# Fitting an antibody Fv to a MerR-type helix-turn-helix protein

This site posed a mixed chemical problem: acidic side chains lay among leucines, valines and arginines, so a binder had to cover nonpolar surface without stranding charges. The target was an HTH MerR-type domain-containing protein from Actinomycetes. All structures and binding effects here came from computation, not experiment.

Target: MTTYRISQLAERSGVPATTLRFYEDAGLLPADRTPSGYRVYGEDAVERLAFISSAKLLGLALEEIRELLDVREEGVCASVRARMLPLAADRIAETDGRIAELRAFSAWCRRIGSGSFAAGHRTARKPCP

Starting Fv: VH: QVQLKQSDAELVKPGASVKISCKASGYKFTSASIHWVKQKPEQGLDWIGYIIPRLNFPKYNEKFKDKVTLTADKSSSTASMHLNSLTSEDSAVYFCKRGSHRHDYWGQGTTLTVSS VL: DILMTQSHKFMSTSVGDRVSITCKASQDIRNMLAWYQQKPGRSPKVLIYSASNRDTGVPDRFTGSGSGTDFTLTISNVQSEDLTDYFCQQYKKSPYTFGVGTKLELK

Here is the predicted structure of the unmutated complex.
Amino acid sequence: MTTYRISQLAERSGVPATTLRFYEDAGLLPADRTPSGYRVYGEDAVERLAFISSAKLLGLALEEIRELLDVREEGVCASVRARMLPLAADRIAETDGRIAELRAFSAWCRRIGSGSFAAGHRTARKPCP
Amino acid sequence: QVQLKQSDAELVKPGASVKISCKASGYKFTSASIHWVKQKPEQGLDWIGYIIPRLNFPKYNEKFKDKVTLTADKSSSTASMHLNSLTSEDSAVYFCKRGSHRHDYWGQGTTLTVSS
Amino acid sequence: DILMTQSHKFMSTSVGDRVSITCKASQDIRNMLAWYQQKPGRSPKVLIYSASNRDTGVPDRFTGSGSGTDFTLTISNVQSEDLTDYFCQQYKKSPYTFGVGTKLELK
């Protein structure tokens, strides 16, 4: 069974070692200890970190993520997935709305700039907000 | 400051049902789970389960699955535990607590007495 | 269910002493163990999480150690307010079971 030291886990997962220590302290990333006292992690830690990253994108707090990791380990994945799908849908809708707002603002800025430029040498344009 | 205020002590007859409430204040109710713990006199602590308010997701100790129902009302920031078909074995102090295993905040406890 | 065993229900000590309270899990729980203190008539309070991490505001005289199945809470320089009940709890696998507790008493 493959084991990782904290630096190896950081490299494999793409999560910085300082973040891994923070997750361990918060109870999200359990570790075993060697006889010499340093941390080791199993292969399941990589999948656990992927879950944590995904849950954070959905806006879940770390405490909520810890509880869901417990449920996940007990094999109740379908129930967890069903409860999380509406959160993902809400997050997508929110992001789409933010994109639409940014596009409208960009168009407004182009109209103000275009109008001022089209009026040419003649008038100061209203500054963008 | 974080506070969990539990409902008052209850004296009930065998066979009845009771609801113990836990009203949270001083933090965002949906940011943490609420755990429930039973403590009988002269005995240790039994973990009953938790509820994740954001997801309306309860998790039960199988020992209590048929006895207990956990709910959360986000609008009132209140978690509740419903106990049914009460017997003398249900007489205990019941605690709610915010969070899992660190930075815990506990309610004051609710004493339930089931008299025959 | 994971059984948590605290072999001593009562332990006697004196103010200023060092005392160690033990907790044994019936199966490997890695470091997923917490220690609680409970004073009479009060709610429990977490002292140690992840087997060895002191929670905020917990005095340095409280030290947790162990991993796997064998865990120890050590209290150095025991104070009079430390003469109360201590419970371990595992949170590796639901149900999150407690030990029966150890009451620390004045010798």

Binder residues are marked HC (heavy chain) or LC (light chain), and unmarked residues belong to the target. Numbering is sequential along each chain.

## 1. HC His101Ile, LC Lys92Tyr and LC Lys93Arg

HC His101, in CDR-H3, hydrogen-bonded to Arg66, while the CDR-L3 lysines only grazed the region around Asp70. Computed binding went up, and this variant became the running best.

HC Ile101 packed against Ala26, Leu62 and Glu63, whereas LC Tyr92 and LC Arg93 stayed peripheral. Covering that partly nonpolar patch plausibly helped, although the replacements shared the credit.

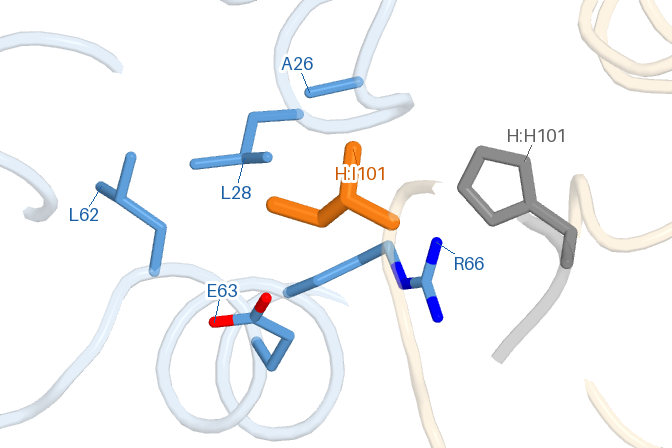
HC His101Ile near Ala26, Leu62, Glu63 and Arg66, with the old binder overlaid on the new pose (old side chain gray, new orange, target blue). Each close-up shows one of several predicted models, with close polar atoms joined by dashes; the discussion ignores those that don't recur across predictions.

## 2. HC Leu55Glu, HC Phe57Met and LC Tyr96Lys

In CDR-H2, HC Leu55 rested on Leu68, Arg83 and Leu87, and HC Phe57 on Val71, Val80 and Arg83. LC Tyr96, in CDR-L3, hydrogen-bonded to Glu67. Predicted affinity fell sharply, and the variant was discarded.

No reliable pose emerged, so the new contacts were unknown. Burying a carboxylate among leucines was one possible cost.

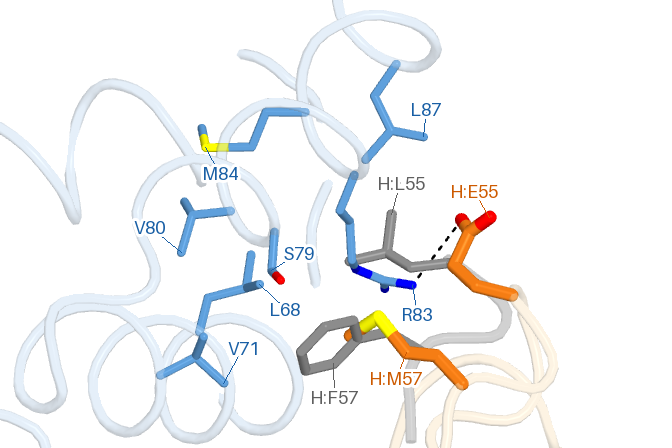
HC Leu55Glu and HC Phe57Met near Leu68, Val71, Val80, Arg83 and Leu87.

## 3. LC Asn53Lys and LC Arg93Lys

LC Asn53, in CDR-L2, brushed Asp25, as LC Arg93 did Asp70. Computed binding held about level, so neither replacement was kept.

LC Lys53 formed a salt bridge with Asp25, and LC Lys93 remained marginal. An exposed ion pair may barely repay the water it displaces.

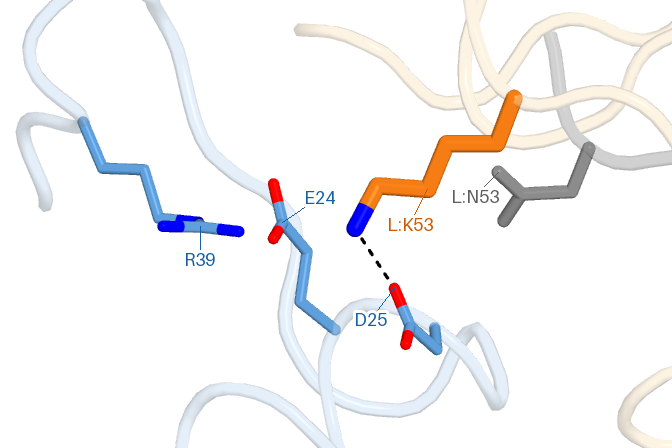
LC Asn53Lys near Glu24, Asp25 and Arg39.

## 4. HC Phe57Ile, HC Ile101Ser and LC Tyr92Arg

HC Phe57 covered Val71, Val80 and Arg83, HC Ile101 occupied the Ala26/Leu62 patch, and LC Tyr92 skimmed Pro30. The combination was predicted to destabilize the complex and was dropped.

HC Ile57 kept the same partners, and LC Arg92 found no lasting one. HC Ser101 made only a backbone hydrogen bond to Glu63, so lost nonpolar packing was a likely contributor.

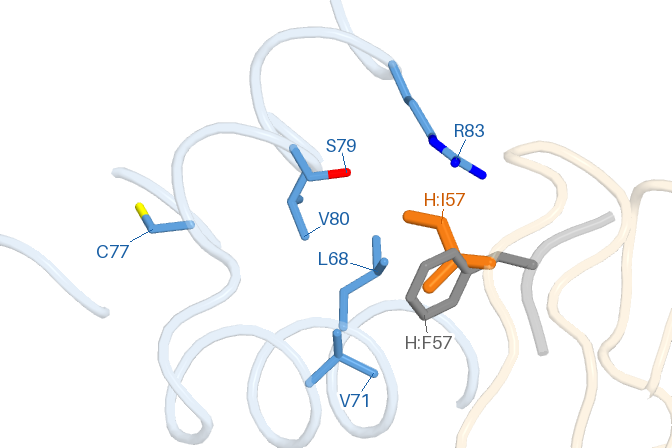
HC Phe57Ile near Leu68, Val71, Val80 and Arg83.

## 5. HC Phe57Thr, HC Ile101Met and LC Tyr91Thr

HC Phe57 and HC Ile101 again started on their nonpolar patches, with LC Tyr91 of CDR-L3 just reaching Gly27. Computed binding went down steeply, leaving the running best in place.

HC Thr57 hydrogen-bonded to Arg83 but left both valines, and HC Met101 missed Leu62. LC Thr91 made a backbone hydrogen bond to Arg66. The new polar contacts apparently could not offset the thinner packing.

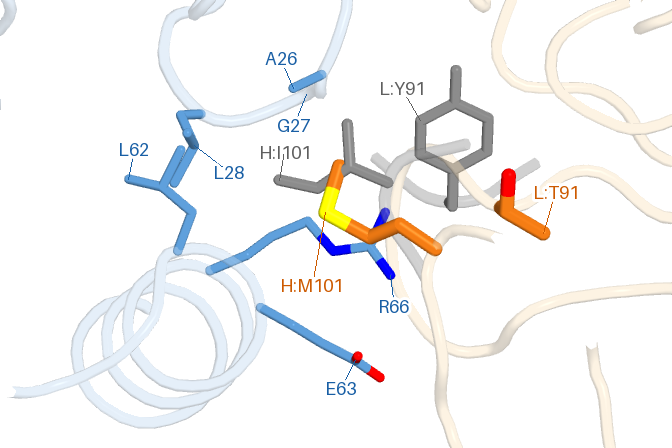
HC Ile101Met and LC Tyr91Thr near Ala26, Gly27, Leu62, Glu63 and Arg66.

## 6. LC Arg93Lys

LC Arg93 had only a glancing contact with Asp70. Predicted affinity scarcely moved, and the arginine stayed.

Lysine touched Asp70 just as lightly, suggesting that either cation suited this edge position.

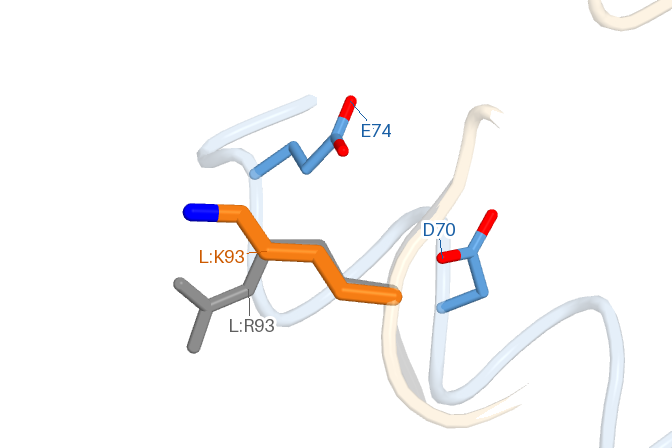
LC Arg93Lys near Asp70 and Glu74.

## 7. HC Arg54Lys

HC Arg54, in CDR-H2, formed a salt bridge with Glu64 and lay against Leu87. With lysine, computed binding went down, and the replacement was rejected.

HC Lys54 packed on Gly59, Leu60 and Leu87 instead, and the salt bridge from HC Lys59 to Asp70 also disappeared. Bringing an unpaired charge onto a nonpolar surface was probably costly.

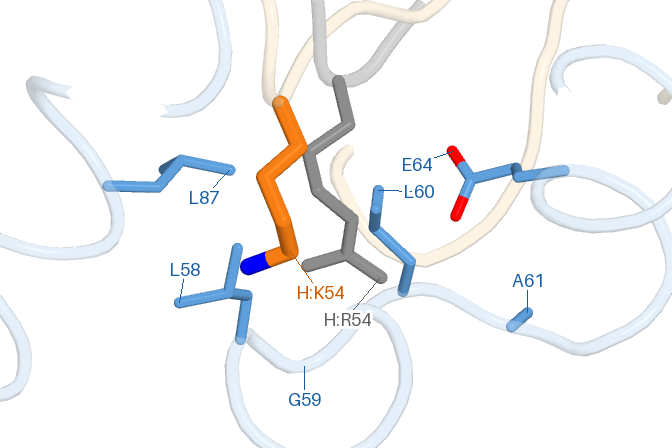
HC Arg54Lys near Gly59, Leu60, Glu64 and Leu87.

## 8. HC Ser31Arg and HC Arg54Leu

HC Ser31, in CDR-H1, barely reached Ala61, Glu63 and Glu64, while HC Arg54 was paired with Glu64. Predicted affinity rose, making this the running best.

The pose shifted, and HC Arg31 hydrogen-bonded to the Gly59 backbone and packed on Ala61. HC Leu54 met Gly59, Leu60 and Leu87, as lysine had, but with no charge to desolvate. Either replacement, or both, could have produced the gain.

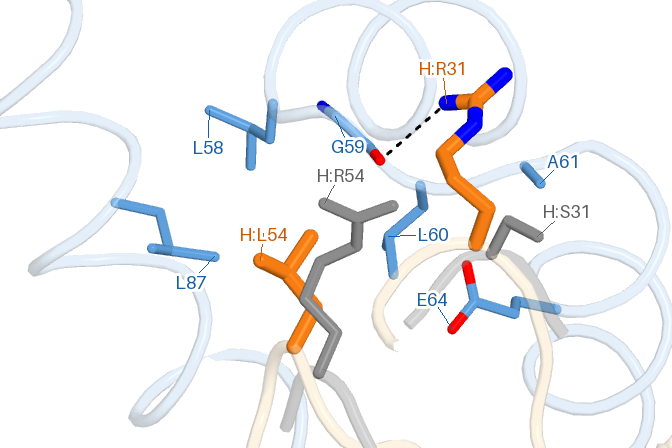
HC Arg54Leu and HC Ser31Arg near Gly59, Leu60, Ala61, Glu64 and Leu87.

## 9. HC Gly99Ala

HC Gly99, in CDR-H3, made slight contact with Glu63 and Glu67. Alanine was predicted to stabilize the complex and joined the running best.

Its own contacts were unchanged and did not explain the gain. The methyl group may have restrained the loop, since nearby HC Ile101 regained packing on Leu62.

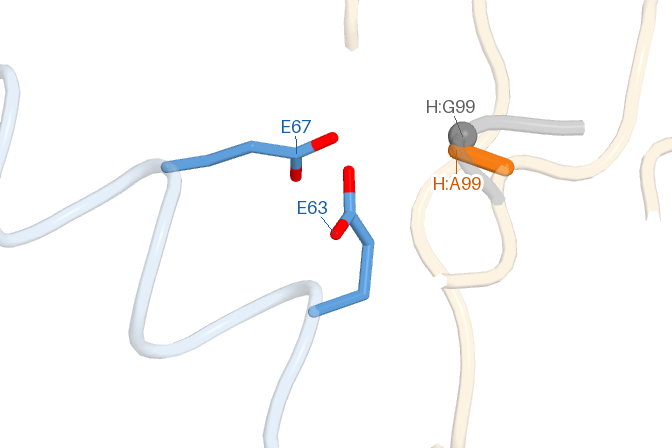
HC Gly99Ala near Glu63 and Glu67.

## 10. HC Leu54Lys, HC Ile101His and LC Arg93Lys

HC Leu54 lay on Gly59, Leu60 and Leu87, HC Ile101 on Ala26, Leu62 and Glu63, and LC Arg93 now sat near the like-charged Arg72. A large fall in predicted affinity ruled this variant out.

HC Lys54 kept the leucine's partners, HC His101 merely grazed Glu63, and LC Lys93 stayed peripheral. HC Arg31 also lost its contacts. Making both nonpolar contacts more polar probably hurt, though their shares could not be separated.

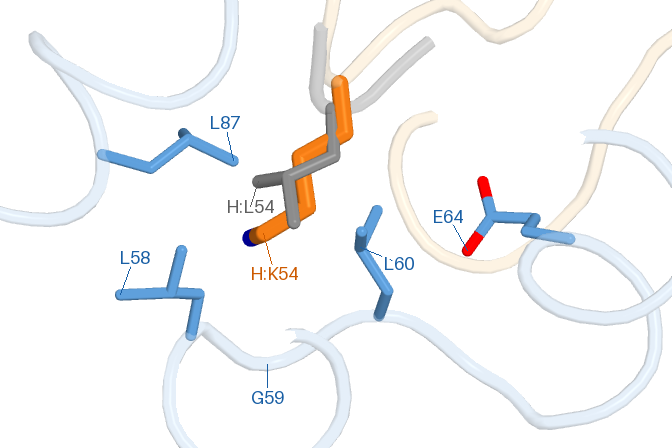
HC Leu54Lys near Gly59, Leu60, Glu64 and Leu87.

## 11. LC Ser52Tyr

LC Ser52, in CDR-L2, had no persistent target contact. Computed binding was essentially unchanged, and serine was retained.

Tyrosine found no partner either, presumably because the position lay too far away.

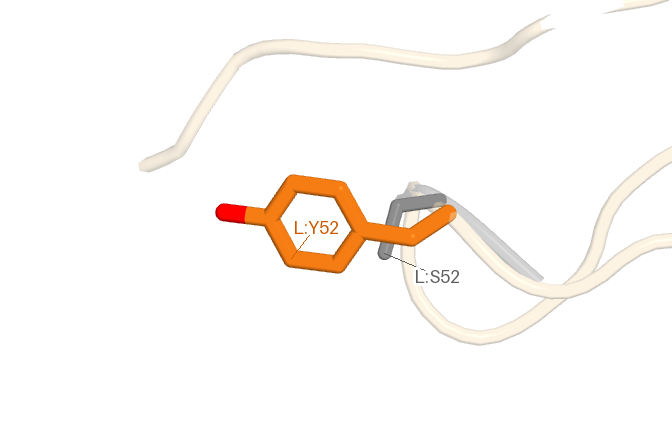
LC Ser52Tyr, with no target residue close enough to draw.

## 12. HC Arg31Ser

HC Arg31 hydrogen-bonded to the backbone of Gly59 and Leu60 and rested on Ala61. Reverting it lowered predicted affinity, so arginine remained.

Serine only skimmed Ala61 and Glu64. This lone replacement showed that the arginine contributed in its own right, probably by reaching backbone carbonyls beyond serine's range.

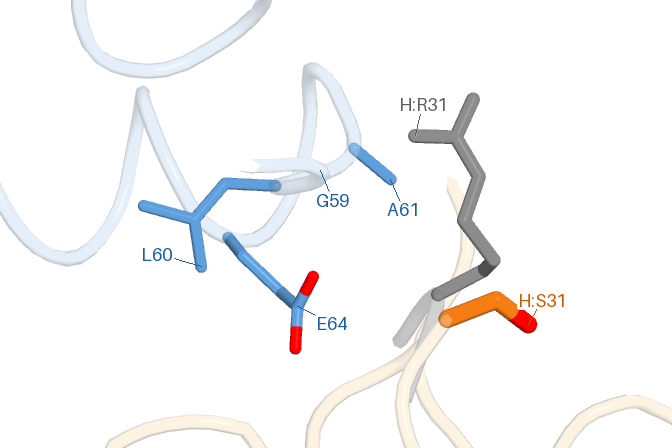
HC Arg31Ser near Gly59, Leu60, Ala61 and Glu64.

## 13. LC Met32Leu, LC Asp55Tyr and LC Ser94Asp

LC Met32, in CDR-L1, packed on Gly27 and Arg66. LC Asp55, in CDR-L2, had no steady partner, and LC Ser94, in CDR-L3, made a backbone hydrogen bond to Asp70. Computed binding went down, and none was carried forward.

LC Leu32 lost Arg66, LC Tyr55 stayed out of contact, and LC Asp94 kept the backbone bond. Reduced packing or a carboxylate beside Asp70 might have been responsible.

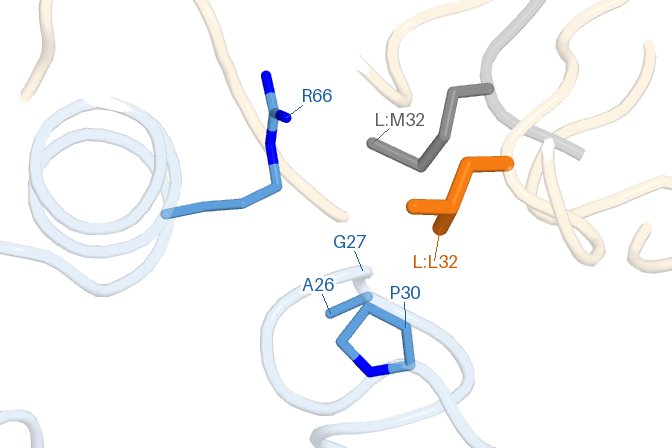
LC Met32Leu near Ala26, Gly27, Pro30 and Arg66.

## 14. HC Arg31Tyr, HC His35Arg and HC Tyr50Glu

HC Arg31 held the Gly59/Leu60 backbone. HC His35 of CDR-H1 hydrogen-bonded to Glu67, and HC Tyr50 of CDR-H2 packed on that residue and bonded to its backbone. The set was predicted to destabilize the complex greatly and was not kept.

HC Tyr31 only brushed Ala61. HC Arg35 formed salt bridges with Glu63 and Glu67 but approached Arg66, while HC Glu50 pressed against Glu67. Repulsion and lost hydrogen bonds likely outweighed the new ion pairs.

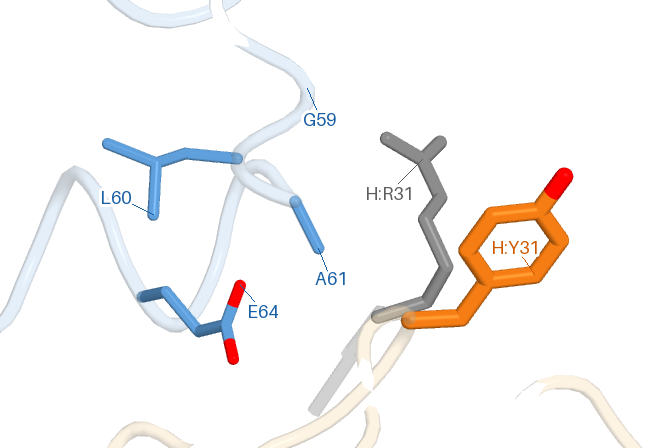
HC Arg31Tyr near Gly59, Leu60, Ala61 and Glu64.

## What this target wants from a binder

The best design overall was variant 9, carrying HC Ser31Arg, HC Arg54Leu, HC Gly99Ala, HC His101Ile, LC Lys92Tyr and LC Lys93Arg. Its predicted affinity was far above that of the starting Fv, and its interface was confidently modelled.

Final Fv: VH: QVQLKQSDAELVKPGASVKISCKASGYKFTRASIHWVKQKPEQGLDWIGYIIPLLNFPKYNEKFKDKVTLTADKSSSTASMHLNSLTSEDSAVYFCKRASIRHDYWGQGTTLTVSS VL: DILMTQSHKFMSTSVGDRVSITCKASQDIRNMLAWYQQKPGRSPKVLIYSASNRDTGVPDRFTGSGSGTDFTLTISNVQSEDLTDYFCQQYYRSPYTFGVGTKLELK

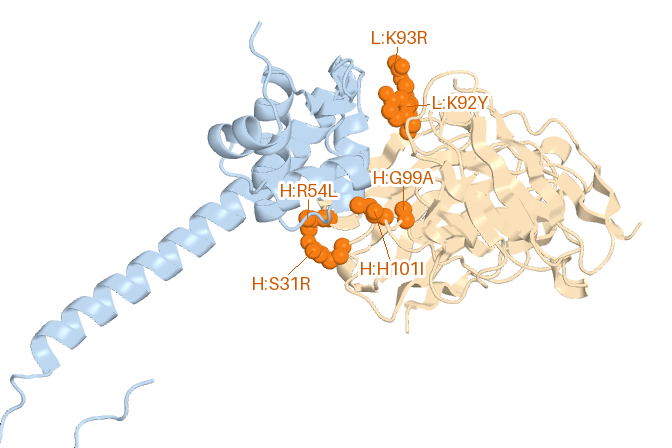
The final complex, with the target pale blue, the binder pale orange and side chains that differ from the start as orange spheres.

The predictions favored nonpolar side chains at HC Leu54, HC Leu55 and HC Phe57, covering Leu60, Leu68, Val71, Val80, Met84 and Leu87, and at HC Ile101 over Ala26 and Leu62. Much of that evidence came from combined replacements. Single replacements supported a long hydrogen-bond donor at HC Arg31 and alanine over glycine at HC position 99.

HC Ser33, HC His35 and HC Tyr50 met Glu67 with hydrogen bonds, while LC Ser94 and LC Tyr96 did the same for Asp70. LC Met32 supplied packing on Gly27 and Arg66.

The predictions argued against charges on the nonpolar patches, smaller or more polar residues at HC positions 57 and 101, and acids beside Glu67 or Asp70. The replacements tried at LC positions 52, 53 and 93 made little difference, even when one added a salt bridge.